# A nanobody's CDR3 on the strands of an MmpS protein

The starting design is a 125-residue nanobody that meets its target, an MmpS family protein from Mycobacteriaceae, through its CDR3 loop.

Target sequence: MRDTFGVNGGAGSGEGNAGDTKPFHPKHITYEITGVPDGTVDANYRDENGQPHLVDGVPLPWSFTIVTTLPSMSANIVAQGSTTVHALRCRVIVDGEVRDDRNSSEYQPFIYCLVKSV

Starting nanobody: QVQLQESGGGLVQAGGSLRLSCAASGHISGLKIMGWFRQAPGKEREFVGAITTSGDYTSYADSVKDRFTISRDNAKNTVYLEMNNLKPEDTAVYYCAAGFILSGHIVVEVLYAYWGQGTQVTVSS

Residues are numbered sequentially along each chain, with no antibody numbering scheme. All structures here are computed, and so is every verdict on whether a mutation helps, hurts or leaves binding alone; nothing is measured.

CDR3 lies across the target's β-strands. The nanobody's I101 sits among target residues D42, A43, N44, V78 and Q80, and its neighbor F100 leans on target L54. Further along, S103, H105 and L111 gather around the target's F110, with hydrogen bonds from S103 to target Q80 and from H105 to E106, in a target loop. The nanobody's V108 and V110 cover target Y112, V110 also reaches target L114, and A113 and Y114 rest against target P52.

Each step mutates the template, meaning the best design so far. Mutations always refer to the nanobody.

## The strand surface around target A43 and V78

What happens with I101->L/V110->Q/L111->I, all in CDR3? The variant comes out far behind in the prediction. No reliable binding pose emerges, so there are no new contacts to inspect. The mutations reshape the side chains facing target V78 and F110, and put a polar amide where valine covered target Y112 and L114. Any of these could be responsible, and the starting design remains the template.

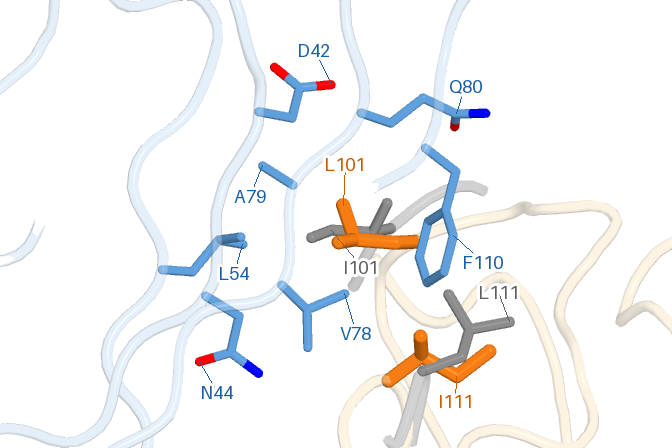
I101->L and L111->I near target V78, Q80 and F110, with old side chains in gray, new ones in orange and target residues in blue. Throughout, dashed lines are the polar contacts of just the one model drawn; a bond that most other predictions lack is treated as absent in the text.

How does G30->S/I101->F/G104->R fare? It is predicted to bind more tightly and becomes the template. F101 keeps isoleucine's contacts with target D42, A43, N44 and V78, and trades Q80 for L54 and F110. A broad ring plausibly suits this stretch of sheet, where alanine's small side chain leaves room. R104 forms a salt bridge with target E106, where glycine had no lasting contact, while S30 in CDR1 only grazes target L54.

The pose also shifts: F100 gains target N44, and the hydrogen bond to target Q80 passes from the nanobody's S103 to a backbone-mediated one at L102. With so much changing together, no single mutation can take the credit.

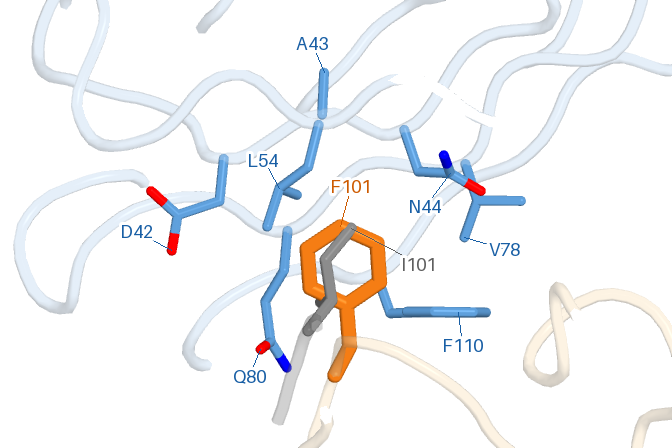
I101->F beside target D42, A43, N44, L54, V78 and F110.

What does F101->I/R104->K do to the new template? It scores far below it. Lysine preserves the salt bridge to target E106, but the restored isoleucine touches only target A43, V78 and Q80, giving up D42, N44, L54 and F110. The smaller footprint is the likelier cause, though lysine may also be an imperfect substitute for arginine.

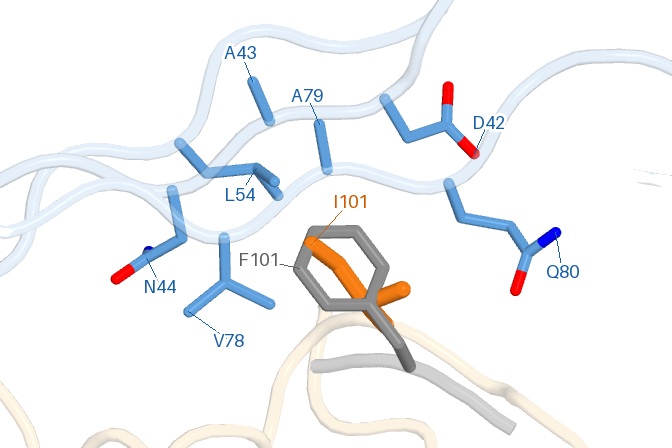
F101->I near target A43, V78 and Q80.

And F101->V on its own? The predicted effect is strongly negative. The ring that spanned from target D42 to F110 gives way to a short branched side chain, and the model no longer settles on a convincing complex. Because this mutation stands alone, it shows that being hydrophobic is not enough at 101. Size and shape probably matter too.

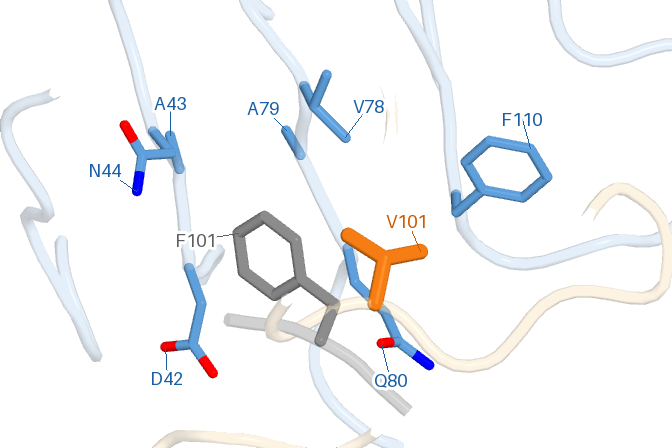
F101->V among target D42, A43, N44, V78 and F110.

Where does F100->P/F101->T land? Far behind the template in the prediction, and without a dependable pose. Proline removes the ring that lay against target N44 and L54 and constrains the CDR3 backbone, while threonine is about as small as valine and more polar. The change at 101 might be sufficient, so this says little about position 100 itself.

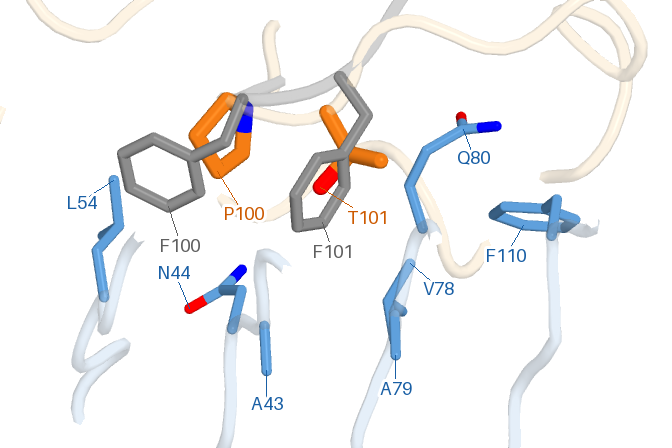
F100->P and F101->T near target N44, L54, V78 and F110.

## The middle of CDR3 and target F110

What is the effect of H105->L? Predicted binding is about the same, and the template keeps its histidine. Leucine still lies against target F110 but cannot make histidine's hydrogen bond to target E106. Either that bond is worth little, as is common where water competes for polar groups, or leucine's nonpolar contact makes up for it.

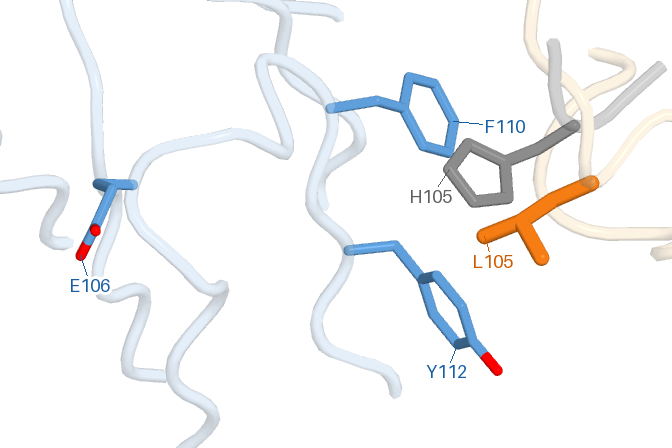
H105->L next to target E106, F110 and Y112.

How about L102->V/I106->L? This pair comes out ahead in the prediction, and both mutations are carried forward. The contacts do not explain why. Position 102 keeps its backbone hydrogen bond to target Q80, and the nanobody's residue 106 has no persistent target contact before or after. An effect on the shape of CDR3 is possible, but remains a guess.

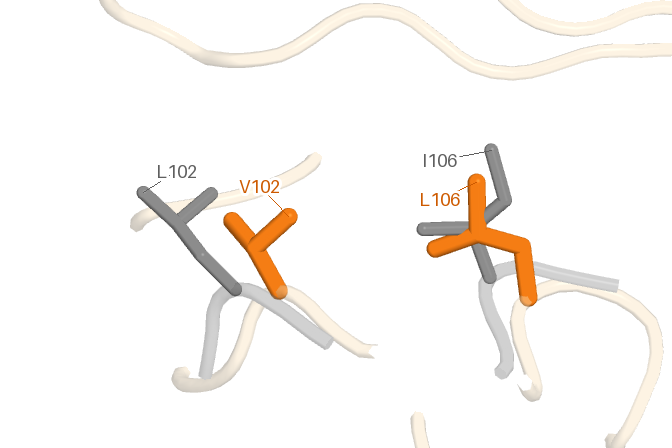
L102->V and I106->L, with no target residue close enough to be drawn.

What comes of S103->N/L111->F/A113->V? The variant is predicted to bind much more weakly, and no trustworthy pose is found. In the template, S103 and L111 both touch target F110, and A113 meets target P52. Each replacement is bulkier, so crowding is a reasonable suspicion, though it cannot be pinned on one position.

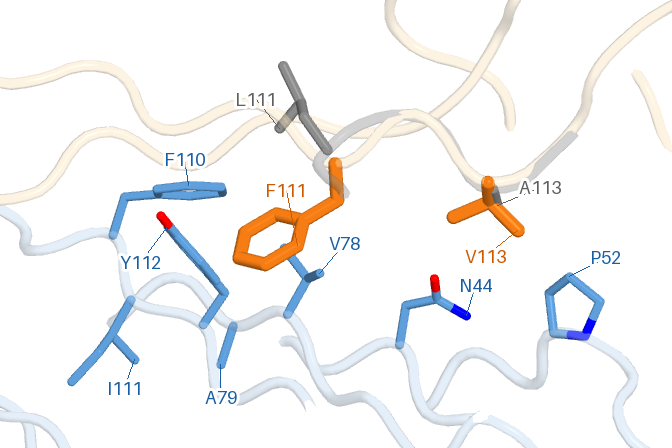
L111->F and A113->V, laid onto the template's pose near target P52, V78, F110 and Y112.

## The patch around target Y112 and L114

How does the nanobody respond to V110->E? The predicted effect is positive, and glutamate joins the template. Valine had come to sit against target N76, V78 and Y112, whereas glutamate lies against target L114. Target K116 is nearby, but no salt bridge appears, so the gain cannot simply be assigned to a charge pair.

The neighbors rearrange as well. The nanobody's L111 gains target V78 and Y112, and its H105 also reaches Y112. Meanwhile F101 lets go of target L54, V102 loses its backbone hydrogen bond, and V108 draws back from target Y112. One reading is that glutamate vacates a hydrophobic spot that L111 fills better.

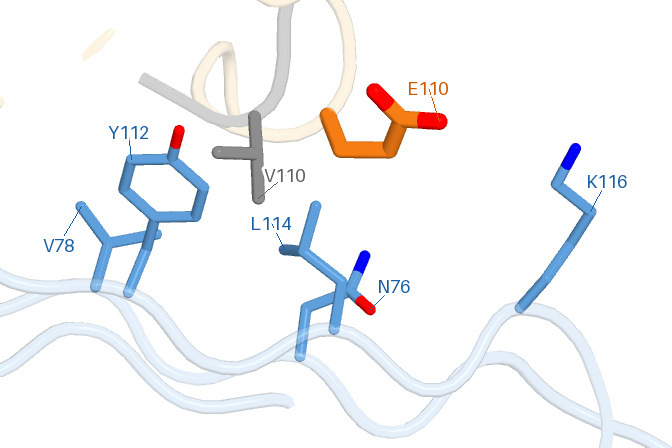
V110->E near target N76, V78, Y112, L114 and K116.

What follows from F101->I/V108->T/Y114->F? The design scores far below the template. F101 now spans target D42, A43, V78, A79, Q80 and F110, and isoleucine misses A79 and F110. T108 touches target F110 and Y112, where valine only brushed Y112, and F114 keeps tyrosine's contact with target P52. The nanobody's E110 moves onto target Y112, but H105 and L111 leave it, and L111 leaves target V78 too. The missing ring at 101 fits the earlier losses, although it is not isolated here.

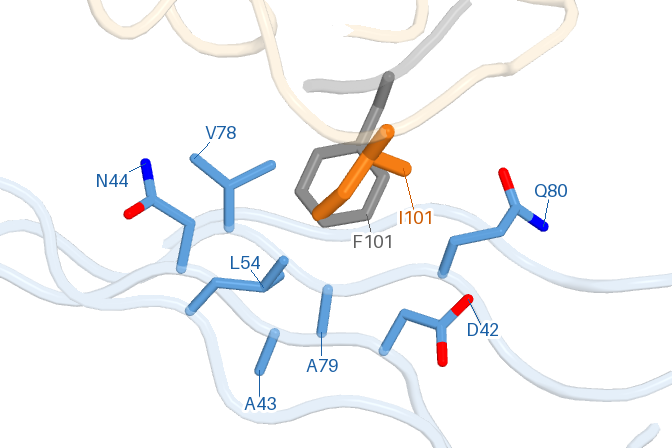
F101->I beside target D42, A43, V78, A79 and Q80.

What about V102->I/V108->P? The pair falls far behind in the prediction. Locally it looks attractive: I102 regains the backbone hydrogen bond to target Q80, and P108 makes fuller contact with target Y112. However, the nanobody's H105 loses both target F110 and Y112, and F101 exchanges target A79 for L54. Proline may bend the loop unfavorably, but the two mutations are not separated. New contacts at the mutated sites can evidently accompany a worse interface overall.

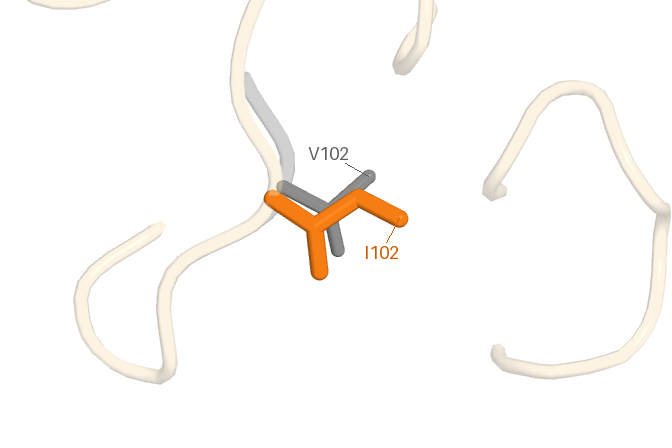
V102->I, with no target residue near enough to show.

## CDR1 and CDR2 beside the interface

Does I33->L in CDR1 alter the prediction? It scores about level with the template, which stays as it is. Neither side chain makes steady contact with the target, and exchanging these similar hydrophobic residues presumably disturbs little.

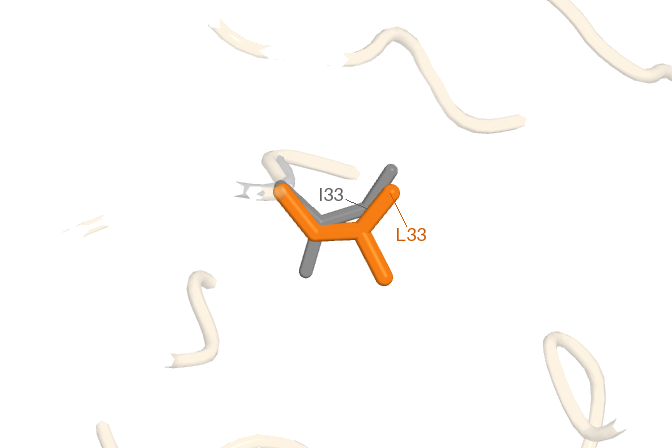
I33->L, with no target residue within drawing distance.

And T53->V in CDR2? Predicted binding is essentially unchanged, so threonine stays. Valine replaces a hydroxyl with a methyl group while keeping much the same shape, and neither residue engages the target in a lasting way.

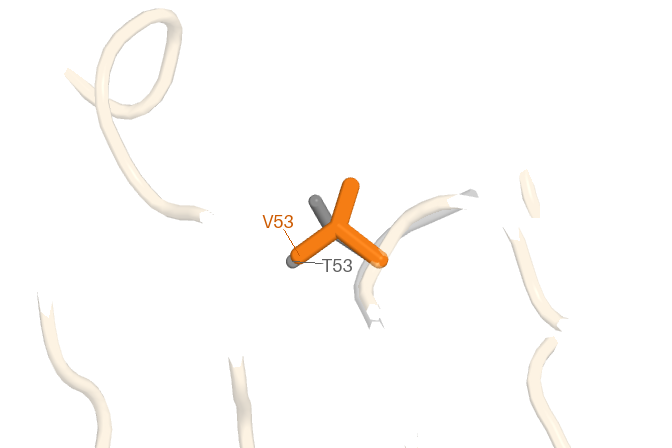
T53->V, shown without target residues because none is close enough.

## Nanobody positions 101 and 110 across the sheet

What does F100->Y/F101->N/E110->L bring? It is predicted to bind far more weakly, with no credible pose to examine. Tyrosine adds a hydroxyl to the ring that met target N44 and L54, asparagine replaces the broad ring at 101 with a small polar group, and leucine removes the charge beside target L114. Given the result for valine at 101, asparagine is the leading suspect, but the others may contribute.

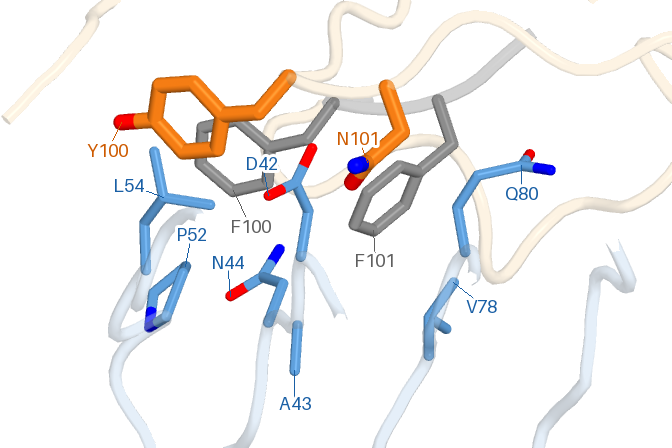
F100->Y and F101->N near target D42, A43, N44, L54 and V78.

How does F101->L/E110->A compare? It also scores far below the template. Leucine holds on to target D42, V78 and A79 but loses A43, Q80 and F110. A110 touches target Y112 in place of L114. The nanobody's V108 gains target F110 and Y112, and R104 hydrogen-bonds to the backbone of target Y107. Yet H105 and L111 lose target Y112, and L111 loses V78, undoing contacts that arrived with glutamate. Both mutations plausibly play a part.

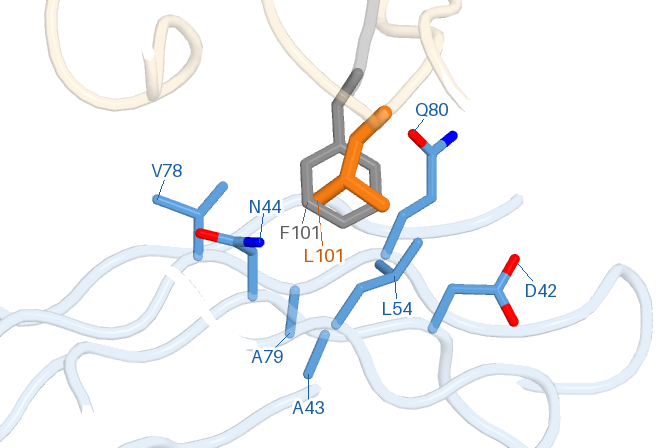
F101->L among target D42, A43, V78, A79 and Q80.

## The complex as a whole

The best design carries G30->S/I101->F/L102->V/G104->R/I106->L/V110->E. It comes out far ahead of the starting design in the prediction, with a confidently modelled interface.

Its sequence: QVQLQESGGGLVQAGGSLRLSCAASGHISSLKIMGWFRQAPGKEREFVGAITTSGDYTSYADSVKDRFTISRDNAKNTVYLEMNNLKPEDTAVYYCAAGFFVSRHLVVEELYAYWGQGTQVTVSS

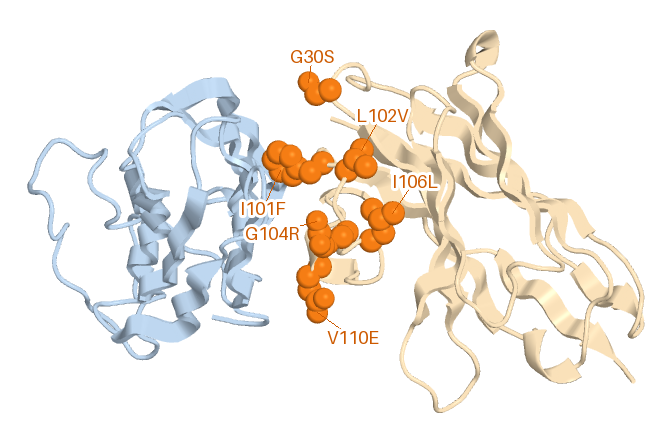
The whole final complex, with the target in pale blue, the nanobody in pale orange and side chains that differ from the start as orange spheres.

## What this target wants from a binder

The predictions favor a CDR3 that spreads hydrophobic side chains across the target's strands. The clearest preference is for phenylalanine at nanobody position 101, covering target D42, A43, V78, A79, Q80 and F110. Every variant that replaces it falls far behind, although only valine is tested alone and no other aromatic residue is tried.

Around that ring, the favored design places F100 against target N44 and L54, a small S103 against target F110, and L111 across target V78, F110 and Y112. Its H105 touches target F110 and Y112 and hydrogen-bonds to E106, though leucine does about as well in an earlier template. Glutamate is preferred to valine at nanobody position 110, beside target L114. The nanobody's A113 and Y114 rest on target P52, whose backbone accepts a hydrogen bond from framework residue Q1.

Individual polar contacts seem less decisive. R104 is retained, but its salt bridge is not among the final contacts, and the backbone hydrogen bond at 102 disappears in a step that improves the prediction. Conservative mutations at nanobody positions 33 and 53 make little difference.

The predictions argue most firmly against a smaller side chain at 101. With less certainty, since these mutations come in groups, they also discourage proline at 100 or 108, added bulk at 103, 111 and 113 together, and changes that pull the nanobody's H105 and L111 away from target Y112.